Scientist: The target is mitochondrial glutaredoxin-2 from Endopterygota, and the binder is an antibody Fv.

The target sequence is: MSSKKLDLVKKLIESDFVVIFSKTFCPHCNVTKNIFEDIDQNFTAIELDRRKDCEEIQKVLKRITGARTVPRVFVNGVFIGGASDVKELYENGDLLKYLNNYNRT

The starting design is: VH: DVQLVESGGGLVQPGGSRKLSCAASGFDFDEYDMHWVRQAPEKGLEWVAYISDEGDDKYYADTVKGRFTISRDNPKNTLFLQMTSLRSEDTAMYYCARDQQLVISTYGIMDVWGAGTTVTVSS VL: DIQLTQSPASLAVSLGQRVTISCRASESNSEDADKYMQWYQQKPGQPPKLLIYAALVLRSGVPARFSGSGSGTDFSLNIHPVEEDDIAMYFCQQSASFPITFGGGTKLEIK

Modelled complex:
Amino acid sequence: MSSKKLDLVKKLIESDFVVIFSKTFCPHCNVTKNIFEDIDQNFTAIELDRRKDCEEIQKVLKRITGARTVPRVFVNGVFIGGASDVKELYENGDLLKYLNNYNRT
Amino acid sequence: DVQLVESGGGLVQPGGSRKLSCAASGFDFDEYDMHWVRQAPEKGLEWVAYISDEGDDKYYADTVKGRFTISRDNPKNTLFLQMTSLRSEDTAMYYCARDQQLVISTYGIMDVWGAGTTVTVSS
Amino acid sequence: DIQLTQSPASLAVSLGQRVTISCRASESNSEDADKYMQWYQQKPGQPPKLLIYAALVLRSGVPARFSGSGSGTDFSLNIHPVEEDDIAMYFCQQSASFPITFGGGTKLEIK
Repeated sequence: MSSKKLDLVKKLIESDFVVIFSKTFCPHCNVTKNIFEDIDQNFTAIELDRRKDCEEIQKVLKRITGARTVPRVFVNGVFIGGASDVKELYENGDLLKYLNNYNRT
Repeated sequence: DVQLVESGGGLVQPGGSRKLSCAASGFDFDEYDMHWVRQAPEKGLEWVAYISDEGDDKYYADTVKGRFTISRDNPKNTLFLQMTSLRSEDTAMYYCARDQQLVISTYGIMDVWGAGTTVTVSS
Repeated sequence: DIQLTQSPASLAVSLGQRVTISCRASESNSEDADKYMQWYQQKPGQPPKLLIYAALVLRSGVPARFSGSGSGTDFSLNIHPVEEDDIAMYFCQQSASFPITFGGGTKLEIK
């Protein structure tokens, strides 16, 4: 495993309770951000299209999540899915359950 | 297609040796930690061994420590389990499994499994 | 070592019913213990298949009728509604510490 870029991605995932790997003009990413805003949950968005290492980070995201697509959403270090996964959790009321369960305080 | 295929099982006498292979395809094998897990006939699952992606970290269940060695050949996309001093209790289906880091800094989320190979230890 | 106790060991239910399978850990060393609990399904003659990781999160492609819950030392797998495709063994598994351990398994049958 390429340890340097993996370590960077792990640090980004650990930088906040909710971390969204995103691209600034991605419609699915914006829907996902709006879901977290709707439930008053702070998050950090990592805008990959604003980074020179975008492709390397997406390779690592593919390794650890199974896909390189955005968004990739993490709660307290746990990968919880992409846009459709988060939307389903939000619509069925389970998203708050995940946030409360993985809470760091 | 992500796939793991075990081979090298069969009948062996107590005290004997056997080397199992697991051929990986459809993913970058050298980027994944790997496991061996076994299942005795009509029994549950027992974790056997772990190896890191570079092969520099290894862990074993107490039941096999000192008798089994996990190893890998990354250029050949192959995982191995060298078994020695085999006992009747080692009779099982042996699975290889890929570790997926869906929770960062943890080990043991096994997202892809092979079909297994059977080792039978009998006199 | 963390020992996992599953209950029941087996059950038979009618199609459409709710099933709850329990898994209890012998110890919990942190408030994050739920991040390290997995559930696997093993259909007859097949290898195990990951259903749920981190106690709650469904693996991509797993039907929404499966759900996980619990924290600390007490965890559950829920199946509702039960379908014929769910005939399998179910195992909980912890990854909080080495050695990695599995529960004893629960056999689900349809009557």

How does it sit on the target?

Colleague: The structures and binding changes I describe are computed predictions, not observations. Numbering is sequential along each chain. Binder residues carry a VH or VL label, and all others are the target's.

CDR-H3 lies along a target strand, with VH Leu102 and VH Ile104 making backbone hydrogen bonds to Phe79 and Gly77. Between them, VH Val103 rests on Val78. CDR-H1 meets Arg63, while VL Ala54, VL Leu56 and VL Val57 of CDR-L2 cover a patch around Tyr98 and Tyr102.

Scientist: Were the binder to carry VH Leu102Phe/Ser105Asn, how would it fare?

Colleague: Likely far better than the start, and this becomes the working design. VH Phe102 keeps leucine's packing against target Thr65 and its backbone bond to Phe79. VH Ser105 only grazes Lys10 and Glu14, whereas asparagine hydrogen-bonds to Glu14. A broader nonpolar face and a longer polar reach could both help, but this step doesn't separate them.

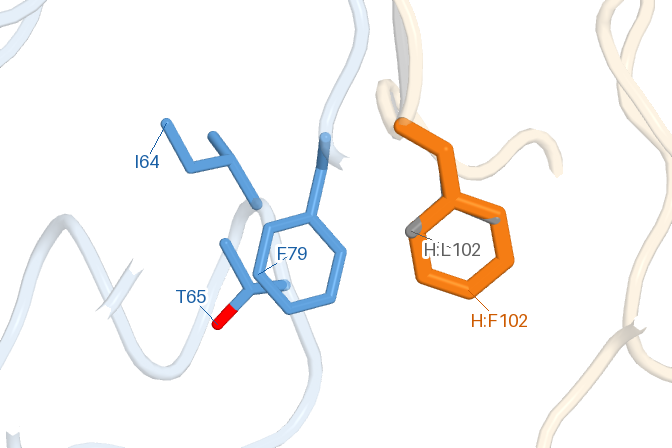
VH Leu102Phe beside target Ile64, Thr65 and Phe79, with the old side chain gray, the new one orange and target residues blue. Dashes in these pictures mark polar contacts in a single prediction; some don't hold up in repeat predictions, and the text doesn't count them.

Scientist: Is it true that VL Asp32Gln/Tyr53Leu would leave binding unaffected?

Colleague: No, predicted binding drops, so neither is kept. In CDR-L1, VL Gln32 turns a marginal contact with target Asn76 into a hydrogen bond. But the framework residue VL Tyr53 bonds to the backbone of Phe79, which a leucine side chain cannot do, and VL Lys35 shifts its packing from Asn76 to Tyr102. The losses may outweigh the gains.

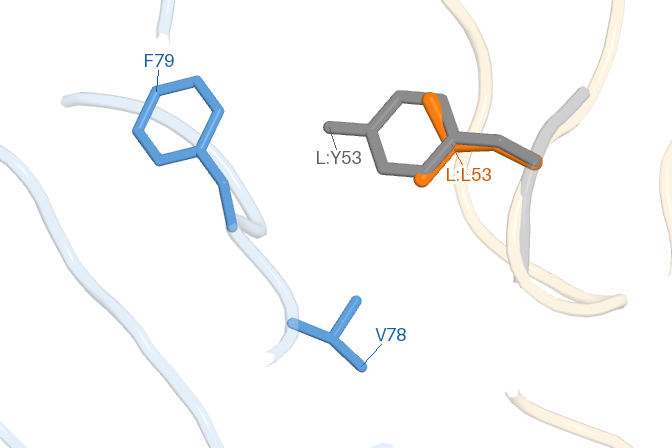
VL Tyr53Leu beside target Val78 and Phe79.

Scientist: Is VH Tyr32Phe predicted to strengthen or weaken binding?

Colleague: It's predicted to strengthen it, and it joins the working design. Without its hydroxyl, this CDR-H1 ring makes less contact with target Arg63. However, VH Glu31 now packs against that arginine and VH Asp53 forms a salt bridge with it. Perhaps the mutation lets Arg63 settle among its acidic partners.

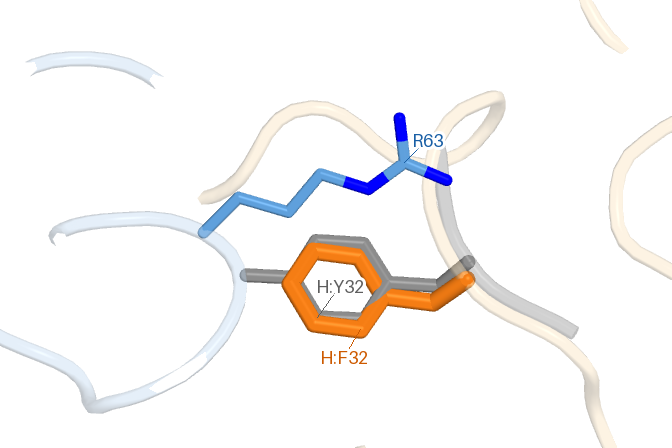
VH Tyr32Phe next to target Arg63.

Scientist: How's binding affected by VL Asp32Asn?

Colleague: It isn't, really, in the prediction, so aspartate stays. Aspartate skims target Arg104, and asparagine skims Asn76 and Tyr102. Neither engages firmly, which may be why removing the charge matters little.

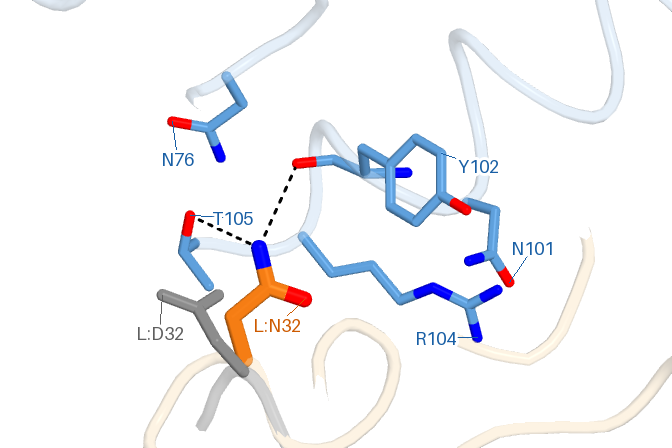
VL Asp32Asn near target Asn76, Tyr102 and Arg104.

Scientist: How would VH Phe102Leu with VL Leu56Asn fare against the working design?

Colleague: Likely far worse, and both are dropped. In the working design, VH Phe102 lies against target Thr65 and Phe79, and VL Leu56 against Tyr98, Asn101 and Tyr102. The variant can't be placed reliably, so its contacts are unknown. Shrinking one nonpolar side chain and making another polar could weaken both patches.

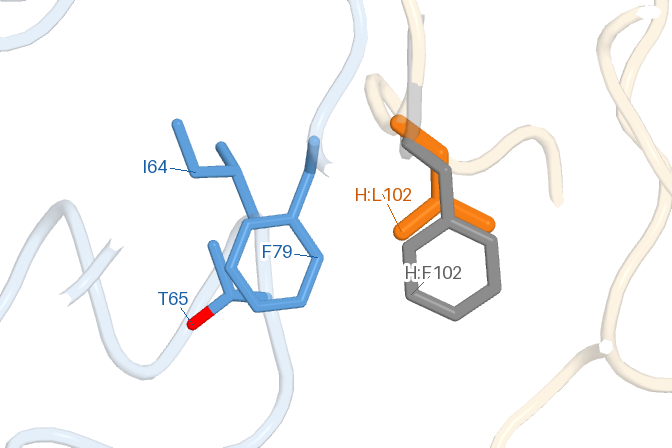
VH Phe102Leu with target Ile64, Thr65 and Phe79.

Scientist: Would VH Gln100Trp leave binding unchanged?

Colleague: No, modelled binding falls sharply, so glutamine stays. Glutamine only brushes target Arg63, Ile64 and Gly66. Tryptophan packs along that whole stretch and bonds to the backbone of Arg63 and Ile64, but VH Asn105 loses a hydrogen bond it makes to Lys10 in the working design. The bulky ring may be displacing the rest of CDR-H3.

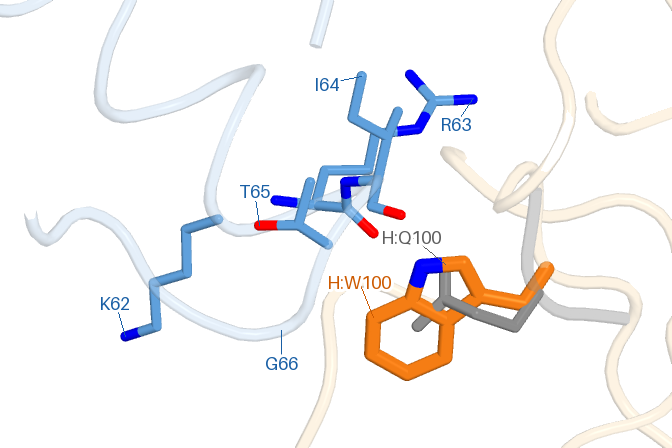
VH Gln100Trp along target Lys62 through Gly66.

Scientist: Should VH Val103Ala with VL Glu31Gln strengthen or weaken binding?

Colleague: The pair is predicted to weaken it and isn't kept. Alanine still touches target Val78, though it offers less nonpolar surface than valine. VL Gln31 loses the backbone bond that glutamate makes to Arg104, and the bond from VH Asn105 to Lys10 goes again. Either mutation could be responsible.

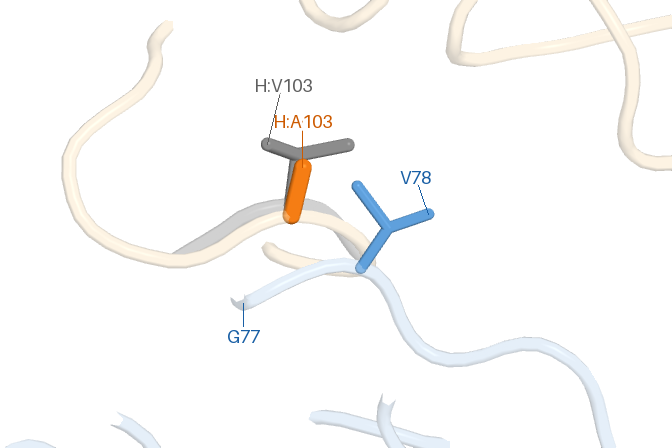
VH Val103Ala beside target Gly77 and Val78.

Scientist: What does VH Phe102Ile do to binding?

Colleague: The computed effect is strongly negative, so phenylalanine stays. Isoleucine preserves the backbone bond and packing with target Phe79 but loses Thr65, and VH Asn105 lets go of Lys10. Hydrophobicity alone seems insufficient: a flat ring may span Thr65 and Phe79 in a way that a side chain branched near the backbone cannot.

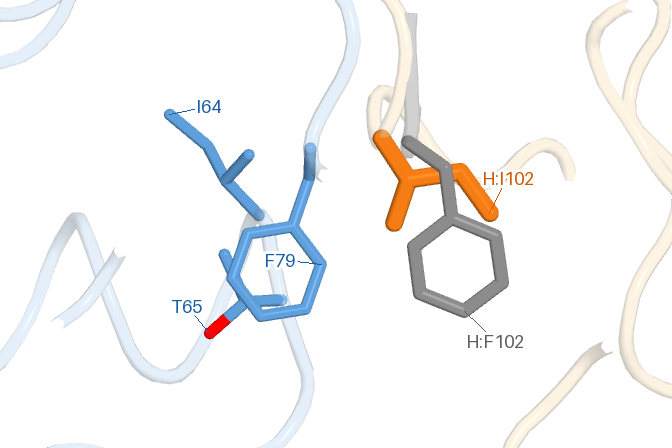
VH Phe102Ile with target Ile64, Thr65 and Phe79.

Scientist: Were the binder to carry VL Glu31Pro, how would it compare?

Colleague: Likely better, and the proline is carried forward. The backbone bond to target Arg104 fades to a light touch here, so the contacts don't explain the gain. Proline restricts the backbone and might steady CDR-L1, but that is conjecture.

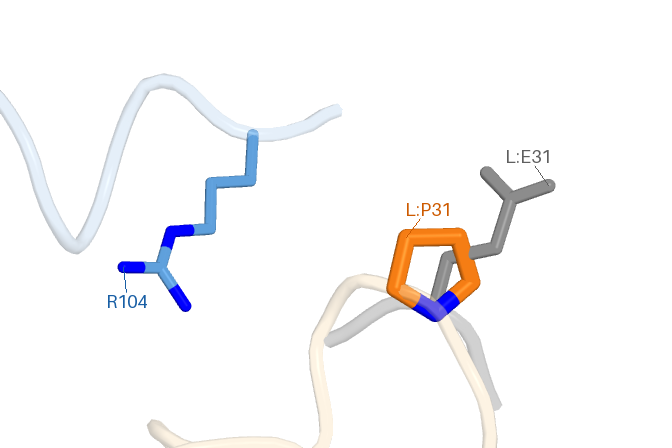
VL Glu31Pro near target Arg104.

Scientist: Is it true that VH Glu31Asp/Gln101Tyr would make no difference?

Colleague: No, binding is expected to drop, and the working design stands. The shorter VH Asp31 retains the backbone bond and packing with target Arg63. VH Tyr101 rests against Ile64, where glutamine only grazes Ile64 and Lys10. Nothing in those contacts clearly accounts for the decline.

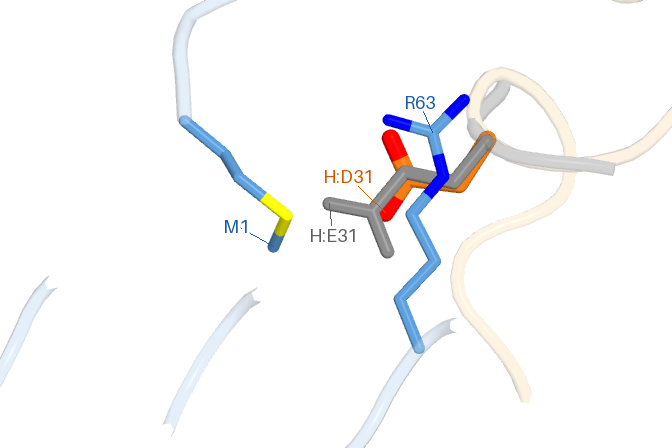
VH Glu31Asp with target Met1 and Arg63.

Scientist: Is VH Tyr107Arg with VL Ala96Glu predicted to strengthen or weaken binding?

Colleague: It's predicted to strengthen it, and both enter the working design. These CDR-H3 and CDR-L3 positions have no persistent contact with the target before or after. The new opposite charges might help organize the loops within the Fv, but the interface offers no direct explanation.

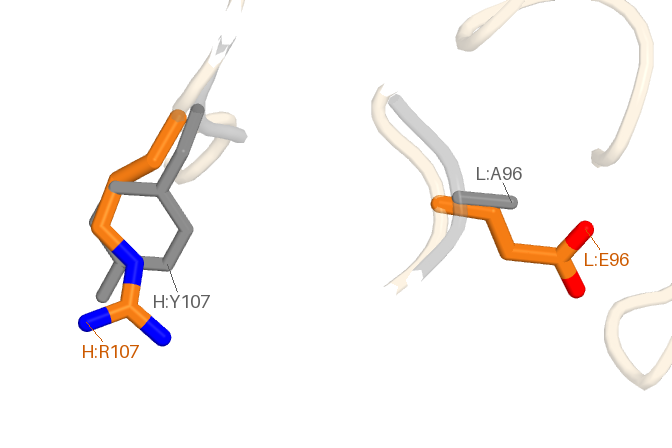
VH Tyr107Arg and VL Ala96Glu, with no target residue close enough to be drawn.

Scientist: How's binding affected by VH Gln101Tyr with VL Tyr53Asp?

Colleague: Very negatively, by prediction, so neither is adopted. In the working design, VH Gln101 now bonds to target Lys10 and packs against Ile64, while VL Tyr53 bonds to the Phe79 backbone. The variant has no dependable placement to compare. Aspartate is probably too short to replace tyrosine there and brings charge near a nonpolar patch, though VH Tyr101 may also contribute.

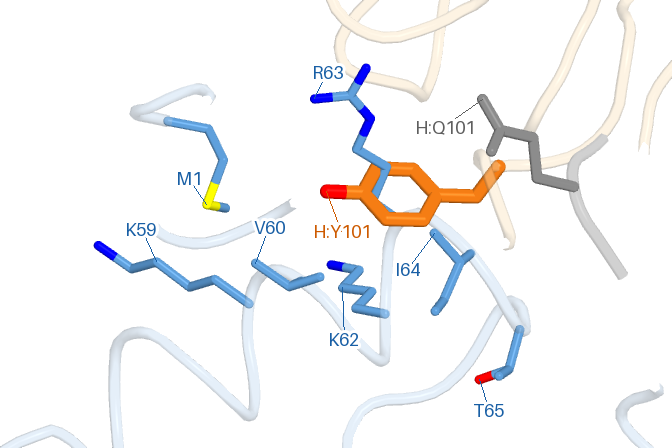
VH Gln101Tyr, with the variant laid onto the earlier design's pose, near target Arg63, Ile64 and Thr65.

Scientist: How would a binder with VH Phe102Gln fare?

Colleague: Likely far worse than the working design, which keeps phenylalanine. Glutamine preserves the backbone bond to target Phe79 but loses the packing against both Thr65 and Phe79. Together with the isoleucine result, this suggests that the ring contributes a good deal beyond the backbone pairing.

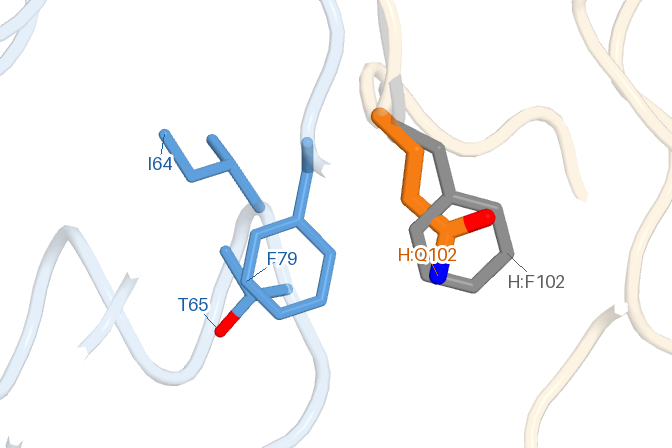
VH Phe102Gln with target Ile64, Thr65 and Phe79.

Scientist: Would VH Phe32Leu with VL Val57His leave binding unaffected?

Colleague: No, predicted binding drops steeply, and both are discarded. VH Leu32 still leans on target Arg63, as phenylalanine does at this stage. VL Val57 sits among Ile80, Tyr98 and Tyr102; histidine adds a bond to the Ile80 backbone but loses Tyr102. A backbone bond from VL Gly68 to Lys97 also disappears. A larger, polar ring may fit this patch poorly, although its effect isn't isolated.

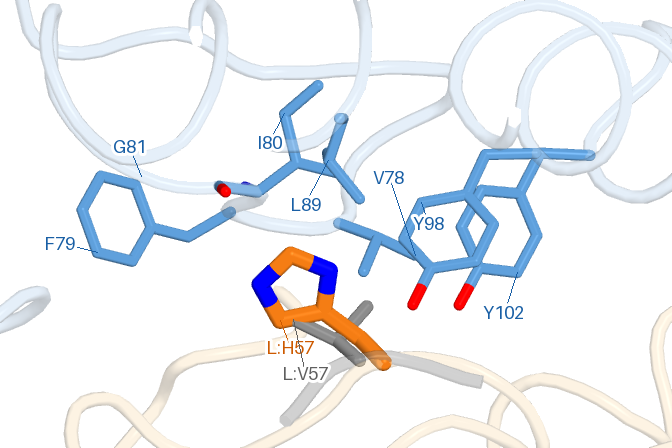
VL Val57His among target Ile80, Tyr98 and Tyr102.

Scientist: Does VL Leu58Arg strengthen or weaken binding?

Colleague: Neither; predicted binding stays about the same, and leucine remains. Leucine hardly reaches target Tyr98, whereas arginine forms a salt bridge with Asp94. Elsewhere, VL Asp32 gains a bond to Thr105 and VL Gly68 loses its bond to Lys97. These changes may cancel, and a salt bridge often barely repays the cost of taking its charges out of water.

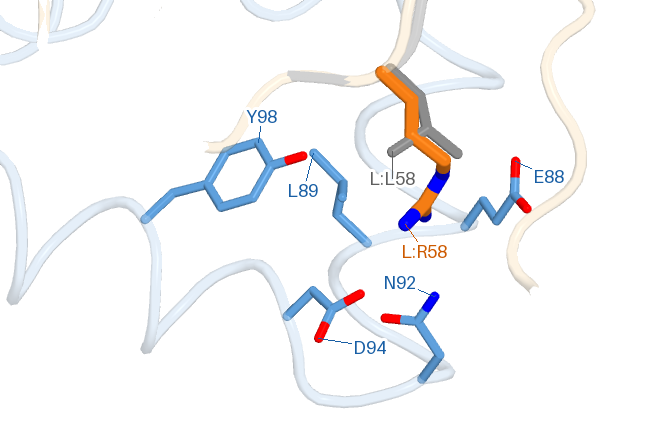
VL Leu58Arg near target Asn92, Asp94 and Tyr98.

Scientist: How does binding respond to VL Val57Trp/Leu58Tyr?

Colleague: The modelled response is strongly negative, so the pair is left out. VL Trp57 extends valine's contacts to target Val75, Val78 and Leu89, and bonds to Tyr102. VL Tyr58 reaches Leu89 and bonds to Asn92. Yet VL Asp34 and VL Ala54 both lose their packing against Tyr102, and the latter loses its backbone bond to it. The added bulk may disrupt a close fit that the new contacts can't replace.

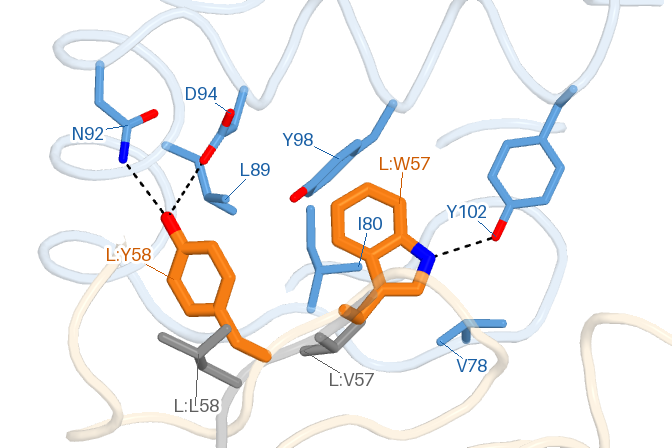
VL Val57Trp/Leu58Tyr among target Ile80, Leu89, Asn92, Tyr98 and Tyr102.

Scientist: Were the binder to carry VH Phe32Tyr with VL Asp34Leu, how would it fare?

Colleague: Likely on par with the working design, which stays as it is. Either ring packs against target Arg63. VL Asp34 bonds to Asn101, touches Tyr102 and forms a salt bridge with Arg104, while leucine only rests on Asn101. The contacts don't explain why this costs so little, especially given the earlier preference for VH Phe32. The mutations may offset each other.

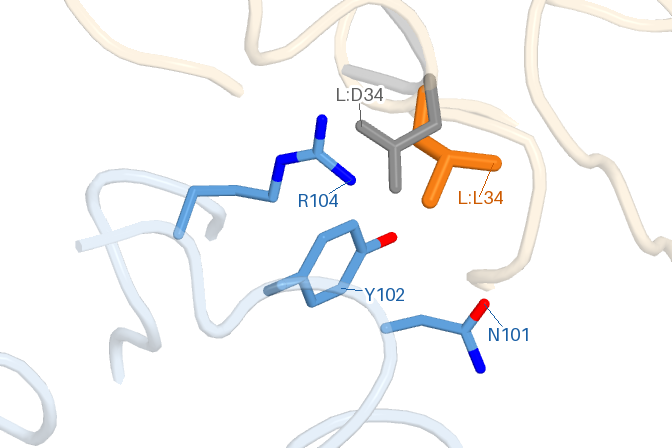
VL Asp34Leu beside target Asn101, Tyr102 and Arg104.

Scientist: Is it true that VH Asn105Pro with VL Asp34Leu would leave binding unaffected?

Colleague: No, computed binding drops, and neither is kept. VL Leu34 again just packs against target Asn101. Proline can't make the hydrogen bonds that VH Asn105 makes to Lys10 and Glu14, and neighbouring VH Ile104 loses its packing against Gly77. Since the leucine is tolerated in the previous step, proline is the likelier cause, though neither is tested alone.

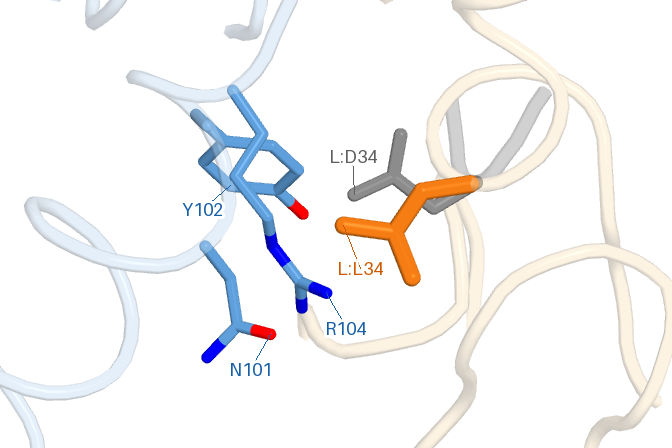
VL Asp34Leu with target Asn101, Tyr102 and Arg104.

Scientist: Which design comes out best overall?

Colleague: The one carrying VH Tyr32Phe/Leu102Phe/Ser105Asn/Tyr107Arg and VL Glu31Pro/Ala96Glu. It is predicted to bind far better than the start, with a confidently modelled interface in which VL Pro31 does make a backbone bond to target Arg104.

Its sequence is: VH: DVQLVESGGGLVQPGGSRKLSCAASGFDFDEFDMHWVRQAPEKGLEWVAYISDEGDDKYYADTVKGRFTISRDNPKNTLFLQMTSLRSEDTAMYYCARDQQFVINTRGIMDVWGAGTTVTVSS VL: DIQLTQSPASLAVSLGQRVTISCRASESNSPDADKYMQWYQQKPGQPPKLLIYAALVLRSGVPARFSGSGSGTDFSLNIHPVEEDDIAMYFCQQSESFPITFGGGTKLEIK

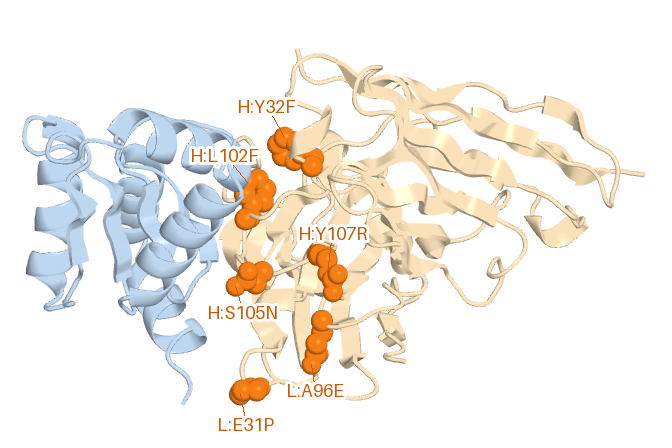
The whole final complex, with the target pale blue, the binder pale orange and side chains that differ from the start as orange spheres.

Scientist: So what does this target want from a binder?

Colleague: The predictions favor a CDR-H3 whose backbone pairs with target Gly77 and Phe79. The clearest side-chain preference is for the aromatic VH Phe102 across Thr65 and Phe79. Beside it, the best design has nonpolar VH Val103 on Val78, VH Ile104 against the helix bearing Ile13, and polar VH Asn105 bonding to Lys10 and Glu14. Around Arg63, they favor VH Phe32 with acidic neighbours.

On the light chain, they favor VL Tyr53 bonding to the target backbone and modestly sized nonpolar side chains at VL positions 54, 56 and 57 over Tyr98 and Tyr102, though that evidence comes from contacts and paired mutations. VL Pro31 and the pair of VH Arg107 and VL Glu96 also help, possibly by shaping the loops.

They disfavor isoleucine or glutamine at VH position 102, tryptophan at VH position 100, and the combinations that enlarge VL Val57, replace VL Tyr53, or introduce VH Tyr101 or VH Pro105. Extra contacts from bulky residues seem to be a poor trade when they disturb the existing fit.